# Minibinder designs for a Streptomyces pyridoxamine 5'-phosphate oxidase family protein

Target sequence: MSTDVRAIELLRRVRYGRVATSMRAMPFVAPARHIVRDGNVVLRMHRGMGYHRACGGSVVAYGADNFSSGEPGLWSVQFTGTANMIRPTEDELALFGGGPHRVDGEPFEPVYMSLTPRFATVHLLEYATDHAAEDRAGHLPGGSSACVCPDGDRDGRPDGRRDADRDGQPVVRTEGRPAEYLAG

Starting minibinder and first reference: MSEIQKELIKIFLKIFKEADNLDDFLDILSREENKEAFEAFMNLSYIEELELVEKLLELIENSGLSEETKEKIIKHVDALHVIYIAKFL

All structures and binding effects described here are computed, not measured.

## Helices 2 and 5

The first design changes aspartate 78 to valine and phenylalanine 88 to glycine, and predicted affinity decreases sharply. No reliable binding mode emerges. In the reference, binder Asp78 hydrogen-bonds to target Ser22 and the backbone of Arg24 and Ala25, which a valine side chain cannot do. Binder Phe88 has no stable target contact, but a glycine there could weaken the helix, so either replacement may contribute.

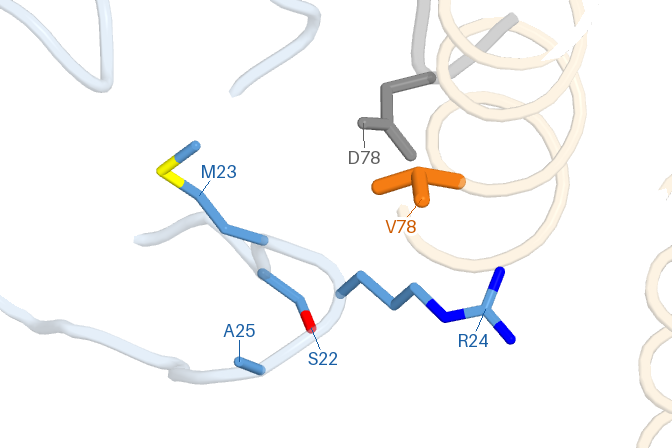
Aspartate 78 to valine near target Ser22, Met23, Arg24 and Ala25, with the old side chain gray, the new one orange and target residues blue. Each close-up shows one of several predicted models, with close polar atoms joined by dashes; some don't hold up in repeat predictions, and the text doesn't count them.

With leucine 22 to proline and lysine 75 to glutamate, predicted affinity increases. Binder Leu22 rests against target Ser58 and Val59, and Lys75 hydrogen-bonds to target Gly57 and Ser58, whereas both new residues only graze the surface. Elsewhere, binder Lys87 gains a backbone hydrogen bond to target His123, and Leu89 trades target Gln78 for a backbone bond to Arg18 and packing on Ala20. This rearrangement may explain the gain, and the design becomes the reference.

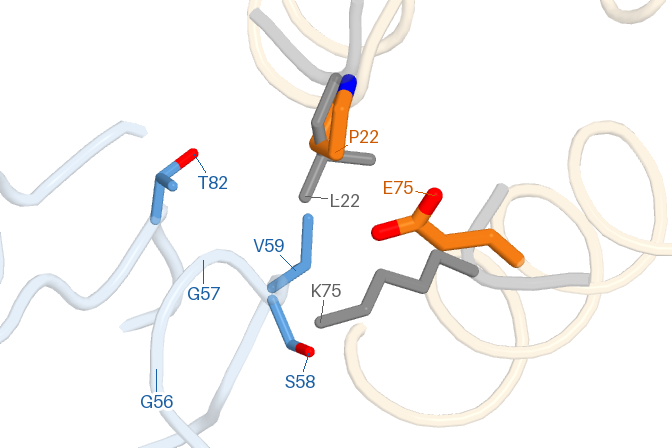
Leucine 22 to proline and lysine 75 to glutamate, with target Gly56, Gly57, Ser58, Val59 and Thr82.

Changing aspartate 78 to leucine alone is predicted to be very harmful. The model finds no dependable placement for the binder. Leucine resembles aspartate in shape but cannot accept hydrogen bonds, which suggests that the target's Ser22 to Ala25 turn needs a polar partner.

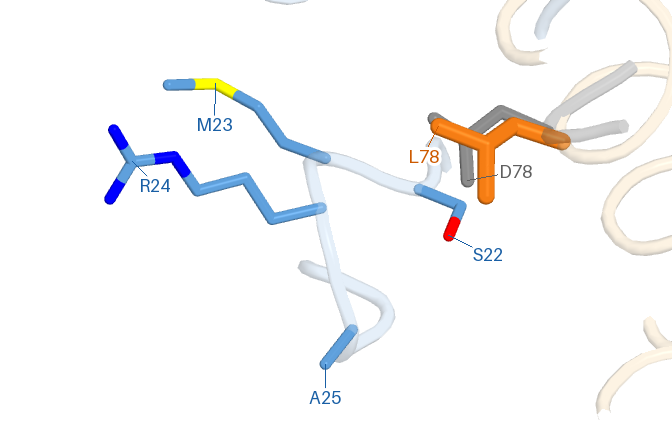
Aspartate 78 to leucine beside target Ser22, Met23, Arg24 and Ala25.

## Helix 5 and the C-terminus

The next design combines isoleucine 74 to tryptophan with leucine 89 to tyrosine. Predicted affinity decreases greatly, and the binding mode is uncertain. In the reference, binder Ile74 lies against target Arg24, while Leu89 covers target Arg18, Ala20, Ala61, Tyr62 and Gly63. Either aromatic ring may be too bulky for its site.

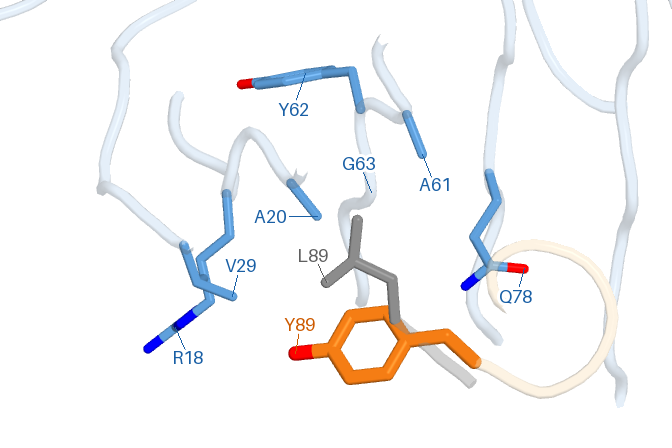
Leucine 89 to tyrosine among target Arg18, Ala20, Val29, Ala61, Tyr62, Gly63 and Gln78.

Together, aspartate 78 to serine and histidine 81 to isoleucine are predicted to be harmful. Binder Ser78 still hydrogen-bonds to target Ser22 and Ala25 but not Arg24, and Ile81 keeps histidine's contact with Ala25 but not Ser22. The binder shifts, its Leu57 and Glu61 lose target Arg24, and its Ile85 meets target Ala20. A looser hold on the turn is a plausible cause.

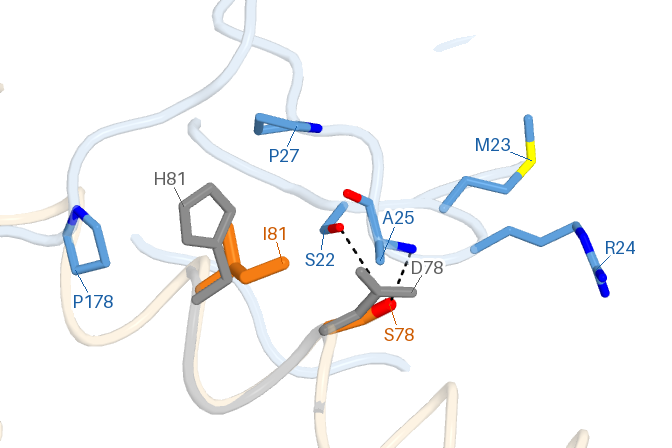
Aspartate 78 to serine and histidine 81 to isoleucine, with the old binder laid onto the new pose, near target Ser22 to Ala25, Pro27 and Pro178.

When histidine 81 to isoleucine accompanies leucine 89 to phenylalanine, predicted affinity decreases steeply. Binder Ile81 touches target Ser22 and Ala25, as histidine does. Phe89 reaches target Gln78 but gives up the backbone bond to Arg18 and the packing on Tyr62 and Gly63. A poorly seated C-terminus could account for the loss, although the replacements are not tested separately.

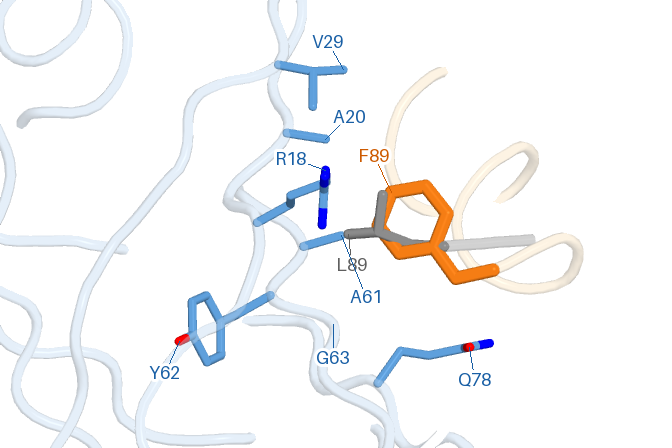
Leucine 89 to phenylalanine with target Arg18, Ala20, Val29, Ala61, Tyr62, Gly63 and Gln78.

The single replacement of aspartate 78 to asparagine is predicted to be harmful. Binder Asn78 bonds to the backbone of target Ser22 and Arg24 but loses Met23 and Ala25. The neutral amide has much the same size as a carboxylate, so the turn appears to prefer aspartate's charge and its pair of accepting oxygens.

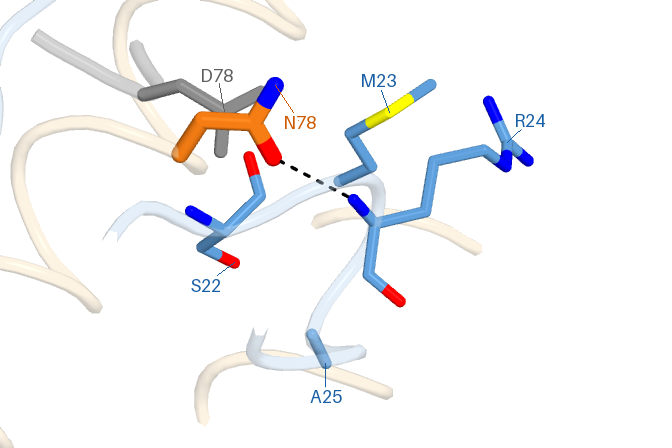
Aspartate 78 to asparagine beside target Ser22, Met23, Arg24 and Ala25.

## Helices 4 and 5 and their connecting loop

Serine 66 to aspartate, paired with histidine 81 to threonine, is predicted to be helpful. Binder position 66 lies in a loop and has no lasting target contact with either residue. Thr81 keeps target Ser22 and Ala25 and adds Pro27. Binder Val53 gains target Ala25 and Ile85 gains Ala20 and Pro27, although the bond to target His123 disappears. The smaller threonine may allow a closer fit, but its effect is not isolated. Both replacements enter the reference.

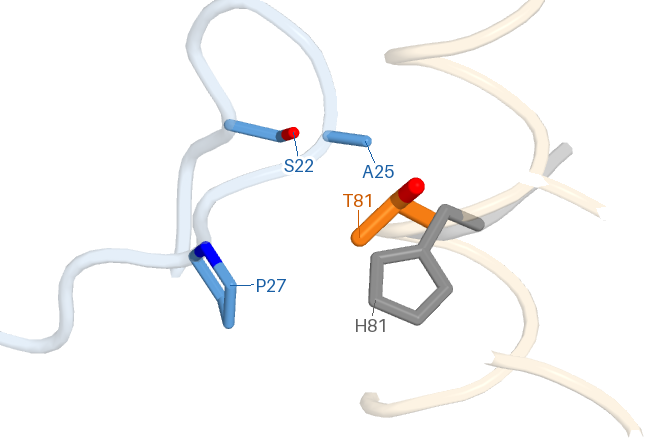
Histidine 81 to threonine next to target Ser22, Ala25 and Pro27.

A design with glutamate 61 to glutamine and alanine 79 to valine shows a large decrease in predicted affinity. Neutral binder Gln61 loses the salt bridge that glutamate makes with target Arg24. Binder Val79 meets target Val59 just as alanine does, but with more bulk. The missing charge, crowding or both could be responsible.

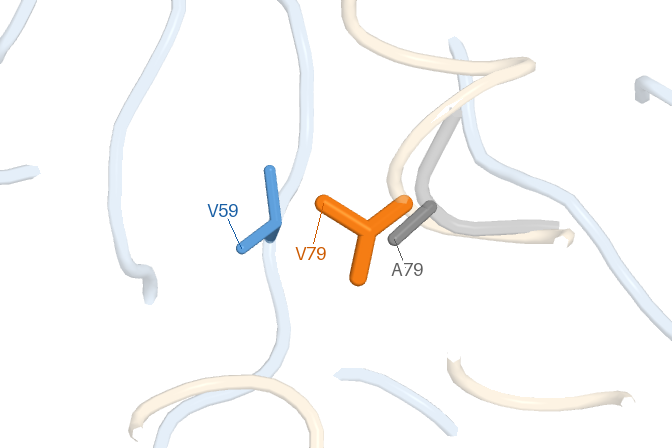
Alanine 79 to valine at target Val59, with the old binder laid onto the new pose.

For isoleucine 74 to asparagine with valine 77 to aspartate, predicted affinity also decreases sharply, leaving no trustworthy complex. In the reference, binder Ile74 packs against target Arg24 and Val77 brushes target Ala25. Polar replacements may remove useful nonpolar surface, and both are less favorable in a helix than typical helix formers.

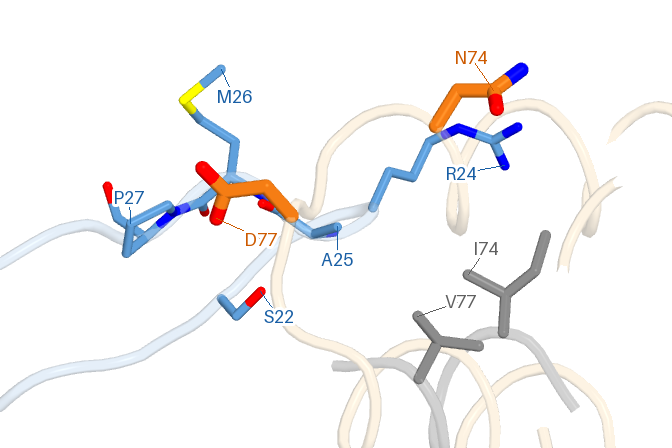
Valine 77 to aspartate and isoleucine 74 to asparagine, with the variant laid onto the earlier pose, near target Ser22, Arg24, Ala25, Met26 and Pro27.

Leucine 50 to arginine increases predicted affinity. Binder Leu50, in helix 4, makes no consistent target contact, while the longer arginine hydrogen-bonds to the backbone of target Ala25. It probably secures the turn further without disturbing other contacts. This design becomes the reference.

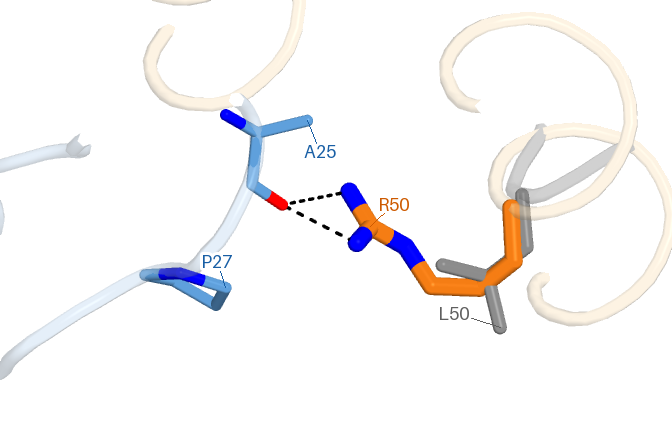
Leucine 50 to arginine near target Ala25 and Pro27.

## Helix 2, helix 5 and the C-terminus

Combining aspartate 23 to glutamine with leucine 89 to phenylalanine is predicted to be strongly harmful. Binder Gln23 keeps the hydrogen bond to target Thr82 but loses the salt bridge to Arg118, even as binder Ser30 gains a bond to that arginine. Phe89 touches more of the target, adding Gly63 and Gln78, yet again lacks the backbone bond to Arg18. The extra packing seems not to compensate for the polar losses.

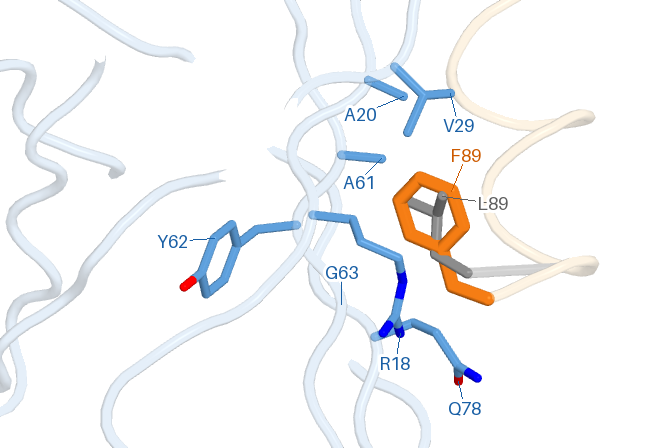
Leucine 89 to phenylalanine among target Arg18, Ala20, Val29, Ala61, Tyr62, Gly63 and Gln78.

Predicted affinity decreases markedly with valine 77 to tryptophan and isoleucine 83 to valine. Binder Trp77 packs against target Arg24 and Ala25, and Val83 retains isoleucine's contact with target Phe119. However, binder Val53, Ile74 and Thr81 lose contacts with Arg24 or Ala25. The large ring may displace its neighbors, though the shorter residue at 83 could also matter.

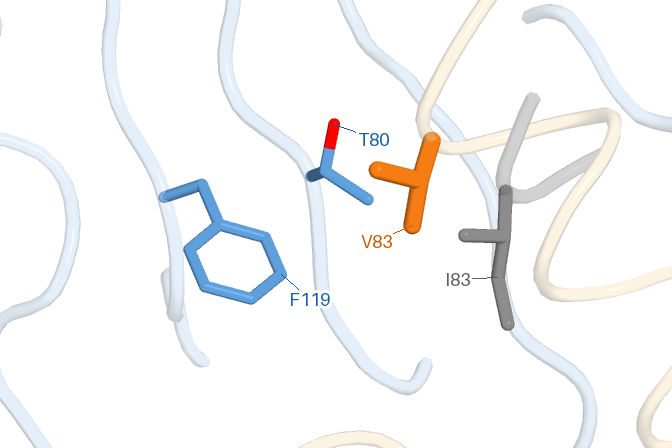
Isoleucine 83 to valine beside target Thr80 and Phe119.

On its own, alanine 79 to lysine is predicted to be very harmful. Binder Lys79 still touches target Val59, but binder Asp23, Leu26 and Ile83 lose packing on target Thr82, Gly81 and Phe119, respectively. Together with the valine design, this suggests that the position has little spare room.

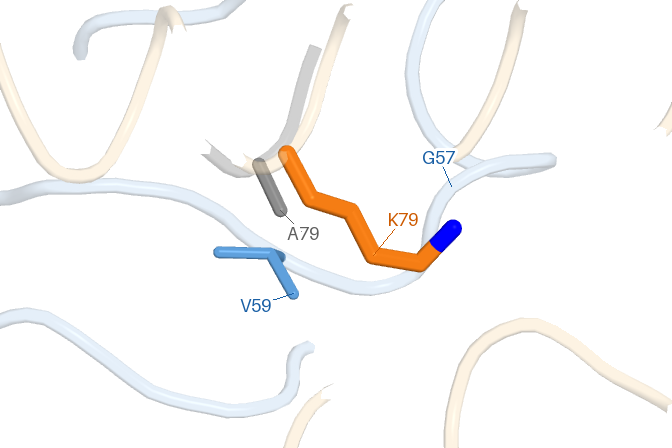
Alanine 79 to lysine near target Gly57 and Val59.

Changing aspartate 78 to histidine decreases predicted affinity substantially. Binder His78 rests against target Ser22 and Ala25 but forms none of aspartate's hydrogen bonds, and binder Val53 and Ile74 lose their contacts with the turn. The ring appears unable to stand in for a compact carboxylate.

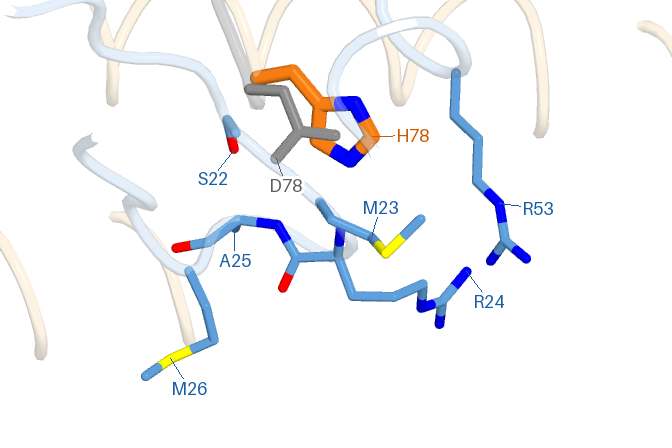
Aspartate 78 to histidine with target Ser22 to Met26 and Arg53.

## What the target wants from a binder

The best design carries leucine 22 to proline, leucine 50 to arginine, serine 66 to aspartate, lysine 75 to glutamate and histidine 81 to threonine. Its predicted affinity is far above that of the start, and its interface is modelled with confidence.

Final sequence: MSEIQKELIKIFLKIFKEADNPDDFLDILSREENKEAFEAFMNLSYIEERELVEKLLELIENSGLDEETKEKIIEHVDALTVIYIAKFL

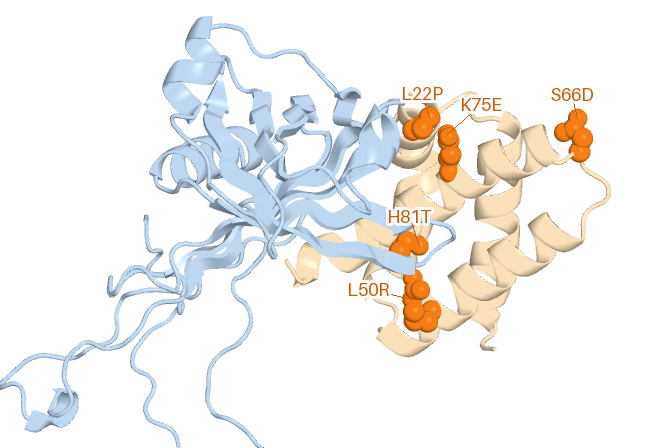
The final complex, with the target pale blue, the binder pale orange and side chains that differ from the start as orange spheres.

The predictions most clearly favor aspartate at binder position 78, hydrogen-bonded into the target's Ser22 to Ala25 turn. Every alternative tried fares worse, including leucine, asparagine and histidine as single replacements. Around the turn they favor arginine at binder position 50 and, on evidence from paired replacements, threonine at 81 and moderately sized nonpolar residues at 74 and 77.

Acidic binder residues meet the target's arginines in the model: Glu61 and Glu71 pair with Arg24, and Asp23 and Asp27 with Arg118. Nonpolar packing comes from binder Leu26, Ala79 and Val82 around target Val59, and from binder Phe38 and Ile83 at target Phe119. Binder Leu89 lies over target Ala20, Val29, Ala61 and Tyr62, with its backbone bonded to Arg18.

The predictions argue against enlarging binder position 79. They also disfavor aromatic rings at 74, 77 or 89 and neutral residues at 23 or 61, although each of these is tested only alongside another replacement.